Q: The target is a YtkA-like domain-containing protein from a viral metagenome: MANSYLKGQTIKIEGRFSENGTAVDPAIVYVRTLNPANVAVDHAYGALPNDVTKVAAGHYRYDLLLDVSGTWTYRVEGAGTHVTAMEGVVTAHAPAWALW

The starting binder is a nanobody: QVQLQESGGGLVQAGDSLRLSCTTSGSTLSNYSMGWFRQAPGEEREFGASILRGGGTLYADSVKGRFTISRDNAKNTVYLQMNSLKAEDTAVYYCAATSRNLFLIRGEADYWGQGTQVTVSS

Here is the predicted structure of the unmutated complex.
């Protein structure tokens, strides 16, 4: 995933879960985002409404709108069964026209 | 400072329904994401269900389809409707709250209630 985007872009956050080379589905899969204003939000597969997509066995996706300029962090985590996690950091820049 | 008070626990038979309530005081419920956890004797506290400030819900697999979490912000109350109760649902049920928009899956709540006992006899 690229590290730098424009404010207003949507990026694709993906998580893949496997054991011994075989795709597995954790009991709970969620994406936690922390925006540049230090606001944390959870998104979970199977939540209502559901904004996390299961693409295939062990493969999940969340489309994150970068609606605040600055540094975003995110964590994709499996919980219950097959517990694991990964993290990422991206930067959203203000568009040049917004400085006018 | 927010206080959480659970109520509605009791002794029921397998197959029965029970509704738990969690009332907030000291602050408005609309600022909080809420969760229900349970702890059976000798076991670790277990995530049951959560509802975000905006109303999004998530359930543990063990209760999905049987339990329903809901909120009434006007009454500062969160509910857990428990249907088709089983002996393994026997536990102390805790209400939990955070001011963040998180499902509380790992129990990272800012505030906890005192708990209400639910006992399901076979």
């Amino acid at each position: 995933m690229a590290n730098s985007y424009l404010k207003g872009q949507t990026i694709k956050i993906e998580g893949r879960f496997s054991e011994n080379g075989t795709a597995v589905d954790p009991a709970i899969v969620y994406v936690r985002t922390l925006n540049p204003a230090n606001v944390a939000v959870d998104h979970a597969y199977g939540a209502l409404p559901n904004d996390v997509t299961k693409v295939a066995a062990g493969h999940y996706r969340y489309d994150l709108l970068l609606d605040v300029s600055g540094t975003w962090t995110y964590r994709v985590e499996g919980a219950g069964t097959h517990v694991t996690a990964m993290e990422g950091v991206v930067t959203a820049h203000a568009p040049a026209w917004a400085l006018w | 400072q927010v206080q959480l008070q659970e109520s509605g626990g009791g002794l029921v038979q397998a197959g029965d329904s029970l509704r738990l309530s969690c009332t907030t005081s000291g602050s408005t419920l609309s600022n909080y994401s809420m969760g229900w956890f349970r702890q059976a004797p000798g076991e670790e506290r277990e995530f049951g269900a959560s509802i975000l400030r905006g109303g999004g819900t998530l359930y543990a697999d063990s209760v999905k389809g049987r339990f329903t979490i809901s909120r009434d912000n006007a009454k500062n109350t969160v509910y857990l409707q428990m249907n088709s109760l089983k002996a393994e649902d026997t536990a102390v049920y805790y209400c939990a709250a955070t001011s963040r928009n998180l499902f509380l899956i790992r129990g990272e709540a800012d505030y906890w209630g005192q708990g209400t006992q639910v006992t399901v006899s076979s």

How does it sit?

A: The structures are modeled, so every binding effect here is a prediction rather than a measurement. Numbering runs sequentially along each chain.

The binder's CDR3 lies across the target's strands. Its Asn101 and Phe103 hydrogen-bond through their backbones to target Asp42, while Leu102, Phe103 and Ile105 rest on the surrounding surface. Binder Arg106 and Glu108 form salt bridges with target Glu77 and Arg32, respectively. In CDR2, Thr57 pairs backbones with target Leu48, and Leu58 lies against target Ala44 and Ala47.

Q: Does a mutant changing the binder's isoleucine 105 to alanine outperform this design?

A: No, it is predicted to underperform badly. Ile105 covers target Ile28 and Tyr30, and with alanine no reliable binding pose emerges. A methyl group is probably too small to shield those side chains from water.

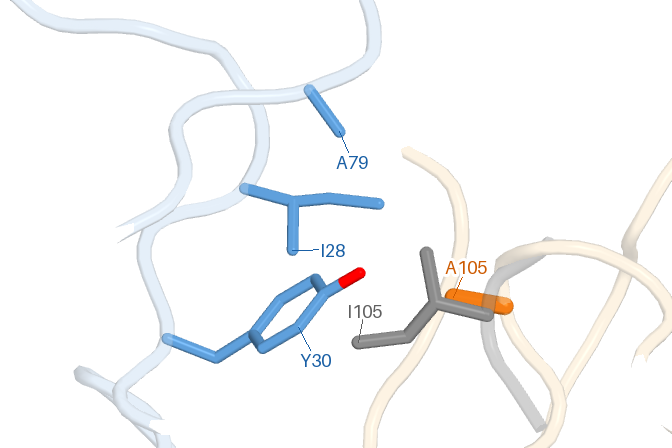
Isoleucine 105 to alanine near target Ile28 and Tyr30, with the old side chain gray, the new one orange and target residues blue. In every panel, a dashed line is a polar contact in that particular model; the description keeps to bonds found in a majority of the models.

Q: How would binding shift with glycine 56 to serine, phenylalanine 103 to tryptophan and isoleucine 105 to alanine?

A: It would likely weaken sharply. Gly56 grazes target Leu48 and Pro49, and Phe103 covers target Asp42, Ala44 and Ala47, but the mutant has no convincing pose. Ala105 is as damaging alone, so this says little about the serine or tryptophan.

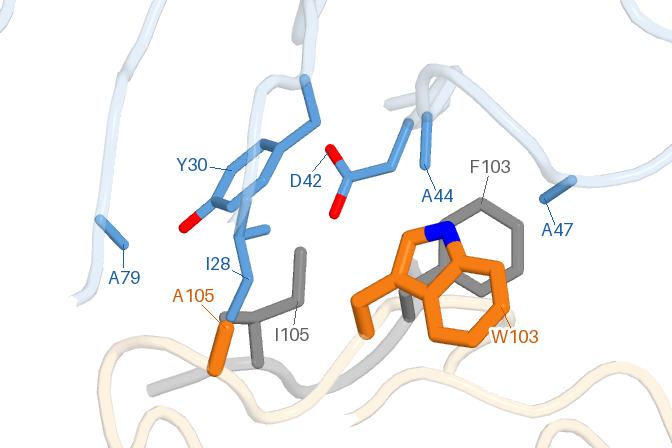
Phenylalanine 103 to tryptophan and isoleucine 105 to alanine, with target Ile28, Tyr30, Asp42 and Ala44.

Q: How would leucine 29 to isoleucine, serine 99 to alanine and leucine 102 to phenylalanine change engagement?

A: Predicted engagement is about unchanged, so the starting design remains the incumbent, the best so far. Binder positions 29 and 99 make no lasting contact before or after. Phe102 keeps leucine's contacts with target Arg32, Ala40 and Asp42 but loses Val41, suggesting that a ring fits without adding much.

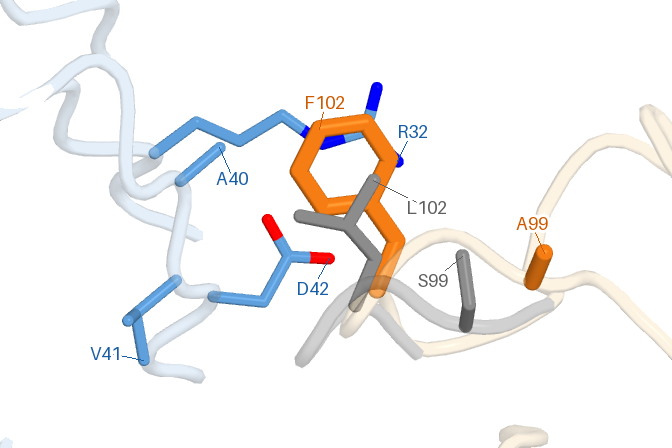
Leucine 102 to phenylalanine and serine 99 to alanine, with target Arg32, Ala40, Val41 and Asp42.

Q: Would you expect leucine 58 to phenylalanine to help?

A: Yes, it should help, and this mutant becomes the incumbent. The CDR2 ring keeps target Ala44 and Ala47 and also reaches Ile28 and Gly46, plausibly because a broad, flat side chain suits such small residues. Framework Lys64 gains a hydrogen bond to the target's Gly46 backbone. Meanwhile, binder Phe47 leaves target Ile28, and Arg106 loses a hydrogen bond to target Tyr30.

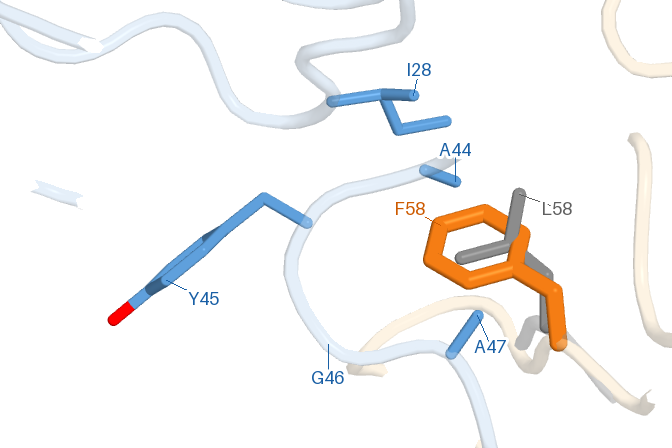
Leucine 58 to phenylalanine among target Ile28, Ala44, Gly46 and Ala47.

Q: Do glycine 56 to lysine, threonine 57 to isoleucine and leucine 104 to phenylalanine strengthen binding?

A: No, predicted binding gets much weaker, with no dependable pose. In the incumbent, Gly56 and Thr57 adjoin target Leu48, and Leu104 only brushes target Asp42. Added bulk might disturb the backbone pairing at Leu48, but no single replacement can be blamed.

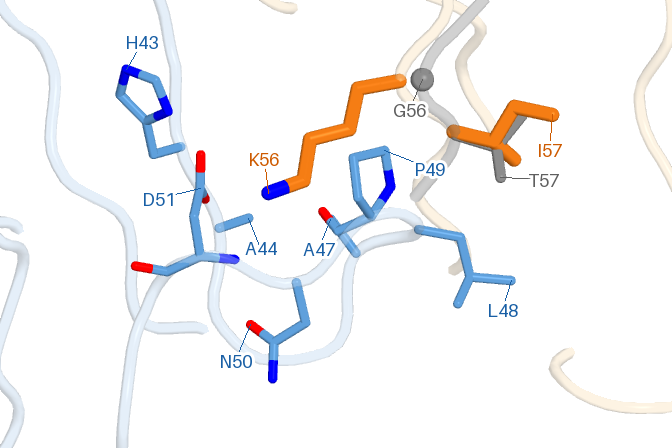
Glycine 56 to lysine and threonine 57 to isoleucine, overlaid on the incumbent's pose near target Leu48 and Pro49.

Q: Does combining leucine 29 to isoleucine with arginine 106 to lysine outperform the incumbent?

A: No, it is expected to fall far short, and the binder finds no clear placement. Leu29, in CDR1, has no steady contact to lose, so suspicion falls on Arg106 and its salt bridge with target Glu77.

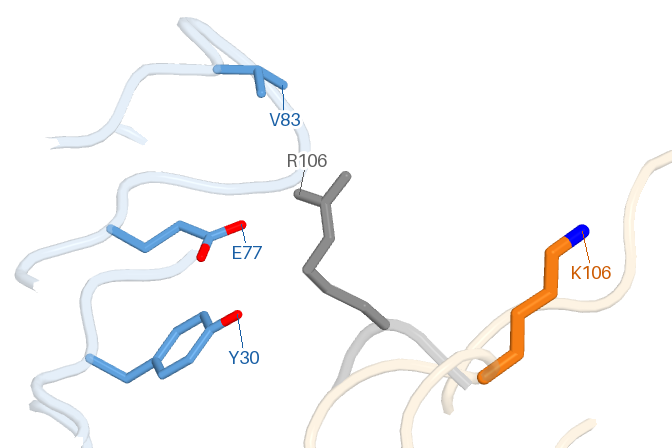
Arginine 106 to lysine, overlaid on the incumbent's pose near target Tyr30 and Glu77.

Q: How would binding shift with arginine 106 to lysine alone?

A: It would likely weaken greatly, again without a reliable pose. Positive charge alone seems insufficient: lysine lacks arginine's reach and its flat, hydrogen-bonding tip, which may matter for lying against target Glu77.

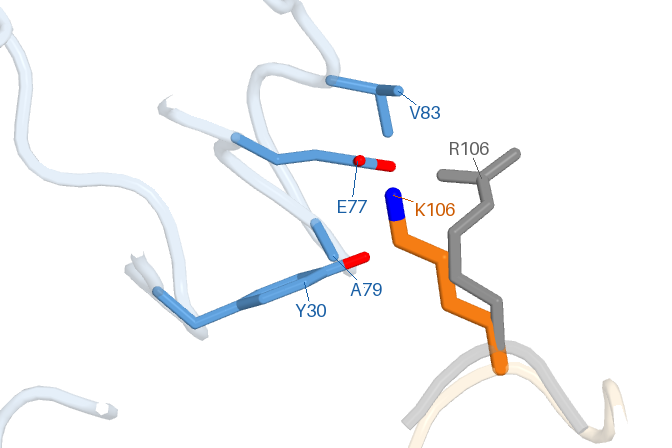
Arginine 106 to lysine, overlaid on the incumbent's pose beside target Tyr30, Glu77 and Ala79.

Q: How would leucine 29 to isoleucine, leucine 52 to arginine and arginine 53 to leucine change engagement?

A: They strengthen predicted engagement, and all are carried forward. Leu52 in CDR2 only skims target Asp42, whereas Arg52 hydrogen-bonds to its backbone. Binder positions 29 and 53 still have no steady contact. The new bond is a plausible cause, though no mutant isolates it.

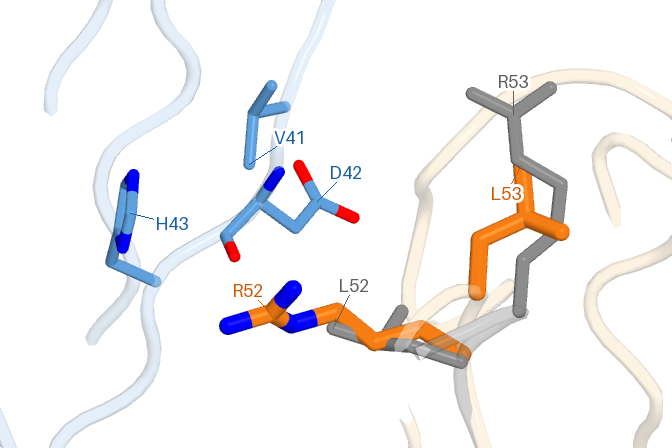
Leucine 52 to arginine and arginine 53 to leucine, with target Val41, Asp42 and His43.

Q: Would you expect glycine 56 to methionine with phenylalanine 58 to threonine to help?

A: No, they should hinder engagement severely, and no trustworthy pose remains. Threonine is probably too small to span target Ile28, Ala44, Gly46 and Ala47 as the ring does. Methionine may also crowd target Leu48 and Pro49, and the effects cannot be separated.

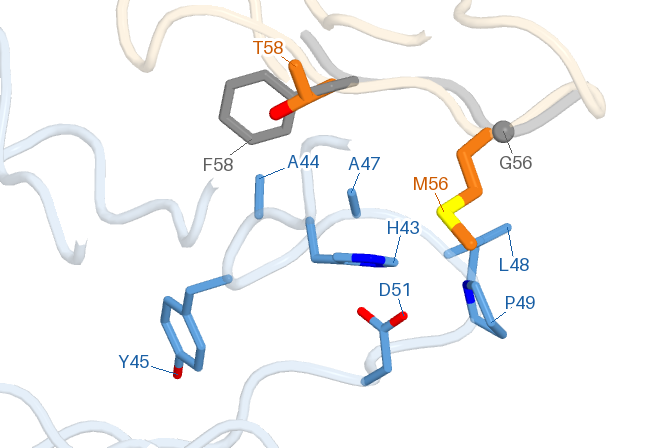
Phenylalanine 58 to threonine and glycine 56 to methionine, near target Ala44, Ala47, Leu48 and Pro49.

Q: Do glycine 54 to aspartate and threonine 98 to isoleucine strengthen binding?

A: Yes, predicted binding strengthens, and both join the incumbent. Neither position, in CDR2 and CDR3 respectively, steadily touches the target before or after, though binder Leu102 picks up contact with target Val41. The loops may settle differently, but the contacts do not really explain the gain.

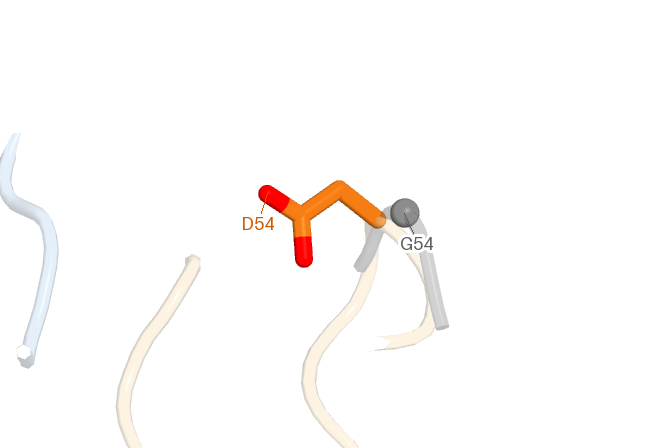
Glycine 54 to aspartate, with no target residue close enough to draw.

Q: Does phenylalanine 103 to lysine with glutamate 108 to tyrosine outperform the incumbent?

A: No, it is predicted to do far worse, with no settled pose. The mutant gives up both the ring lying on target Asp42, His43, Ala44 and Ala47 and the charge paired with target Arg32. Either loss could matter.

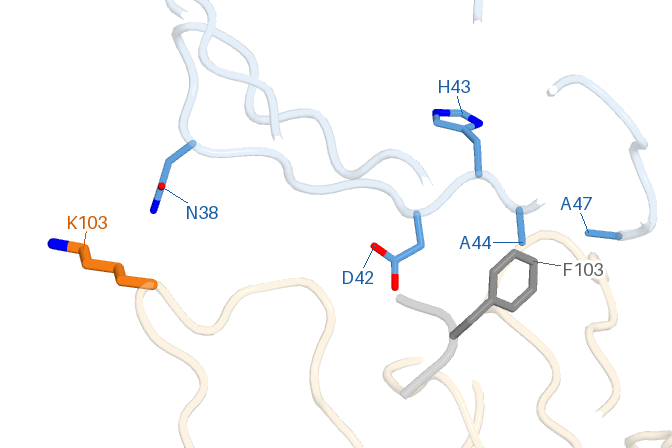
Phenylalanine 103 to lysine, overlaid on the incumbent's pose near target Asp42, His43, Ala44 and Ala47.

Q: How would binding shift with phenylalanine 103 to glutamine?

A: It would likely weaken drastically, and the pose becomes uncertain. Glutamine could still offer the backbone hydrogen bond to target Asp42, so the ring's nonpolar cover over target Ala44 and Ala47 is probably what is missed.

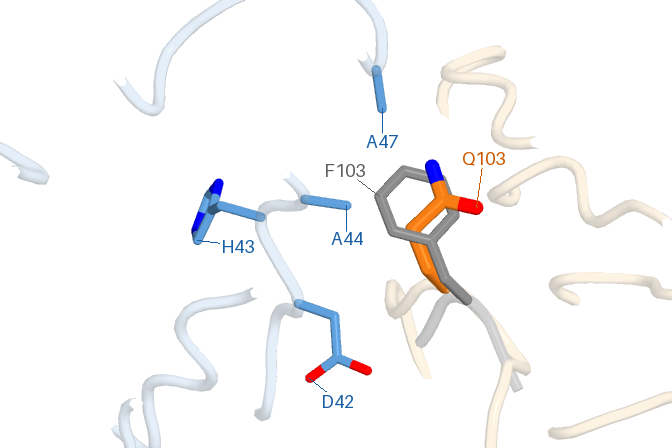
Phenylalanine 103 to glutamine beside target Asp42, His43, Ala44 and Ala47.

Q: How would arginine 106 to isoleucine and glutamate 108 to glycine change engagement?

A: They weaken predicted engagement greatly, leaving no credible pose. Neither new residue can form a salt bridge with target Glu77 or Arg32. Since even lysine is a poor substitute at 106, this does not establish how much Glu108 contributes.

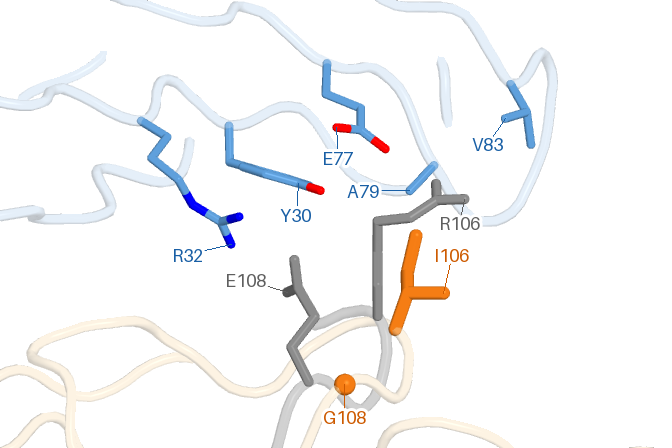
Arginine 106 to isoleucine and glutamate 108 to glycine, with target Tyr30, Arg32 and Glu77.

Q: Would you expect phenylalanine 103 to tyrosine with arginine 106 to tyrosine to help?

A: No, they should hinder engagement, although the binder stays docked. Tyr103 keeps the phenylalanine's contacts except target His43. Tyr106 lies against target Tyr30, Glu77 and Ala79, trading the Glu77 salt bridge for a hydrogen bond. A long, flat side chain may partly stand in for arginine, but either replacement could carry the cost.

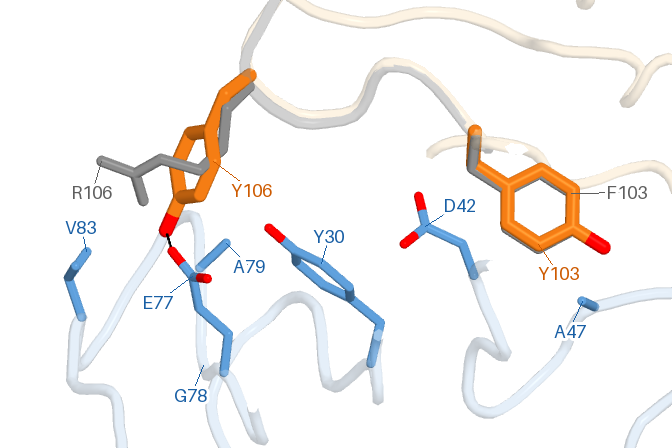
Phenylalanine 103 and arginine 106 each to tyrosine, with target Tyr30, Asp42, Ala47 and Glu77.

Q: Does leucine 102 to aspartate strengthen binding?

A: No, predicted binding gets much weaker. Aspartate gains a salt bridge with target Arg32 but abandons leucine's packing on Arg32, Ala40, Val41 and Asp42. It also sits near the negative Asp42, while binder Arg100 comes close to the positive Arg32. Repulsion and lost packing apparently outweigh the new bridge.

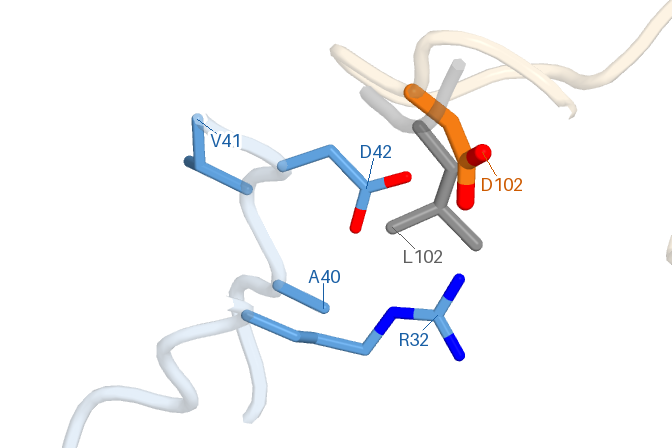
Leucine 102 to aspartate among target Arg32, Ala40, Val41 and Asp42.

Q: Does a mutant with glycine 56 to serine, leucine 102 to isoleucine and phenylalanine 103 to tyrosine outperform the incumbent?

A: No, it is predicted to underperform by a wide margin. Ile102 keeps leucine's partners, but Ser56 drifts from target Leu48 and Pro49, Tyr103 misses target His43 and Ala47, and binder Asn101 slips off target Val41. These modest changes do not fully explain so large a drop.

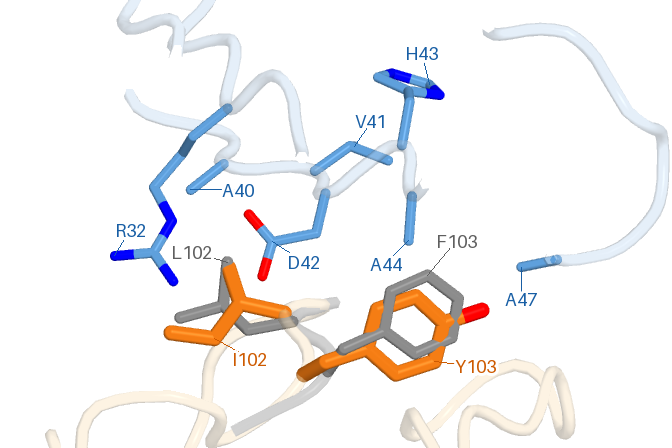
Phenylalanine 103 to tyrosine and leucine 102 to isoleucine, along target Arg32, Val41, Asp42 and Ala44.

Q: Which design is best overall?

A: The incumbent carrying Ile29, Arg52, Leu53, Asp54, Phe58 and Ile98. It has a confidently modeled interface and is predicted to bind far better than the start: QVQLQESGGGLVQAGDSLRLSCTTSGSTISNYSMGWFRQAPGEEREFGASIRLDGGTFYADSVKGRFTISRDNAKNTVYLQMNSLKAEDTAVYYCAAISRNLFLIRGEADYWGQGTQVTVSS

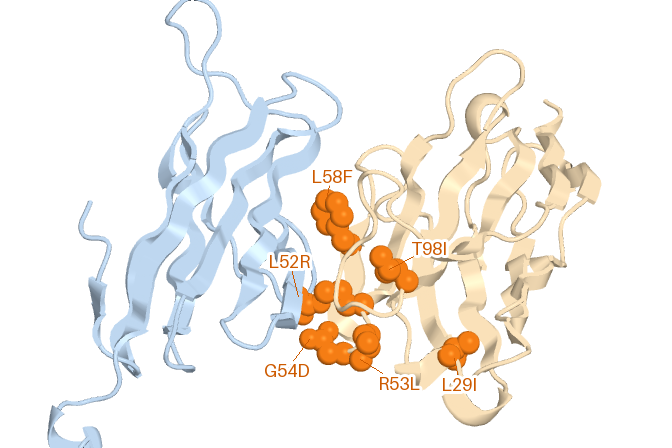
The final complex, with the target pale blue, the binder pale orange and side chains that differ from the start as orange spheres.

Q: What does this target want from a binder?

A: The predictions favor nonpolar cover framed by polar bonds. That means phenylalanines at binder positions 58 and 103 around target Ala44 and Ala47, isoleucine at 105 over target Ile28 and Tyr30, and leucine at 102 by target Ala40 and Val41, where phenylalanine also seems tolerated.

They favor Arg106 opposite target Glu77 and, less certainly, Glu108 opposite target Arg32. The best model also keeps binder Arg52, Asn101 and Phe103 hydrogen-bonded to target Asp42, Thr57 to target Leu48, Lys64 to target Gly46 and Arg100 to target Asn38.

They disfavor shrinking 105, a polar side chain at 103, a negative charge at 102 and even lysine at 106. Every mutant replacing binder Gly56 also fares poorly, though always alongside other replacements, so keeping that glycine is only a precaution.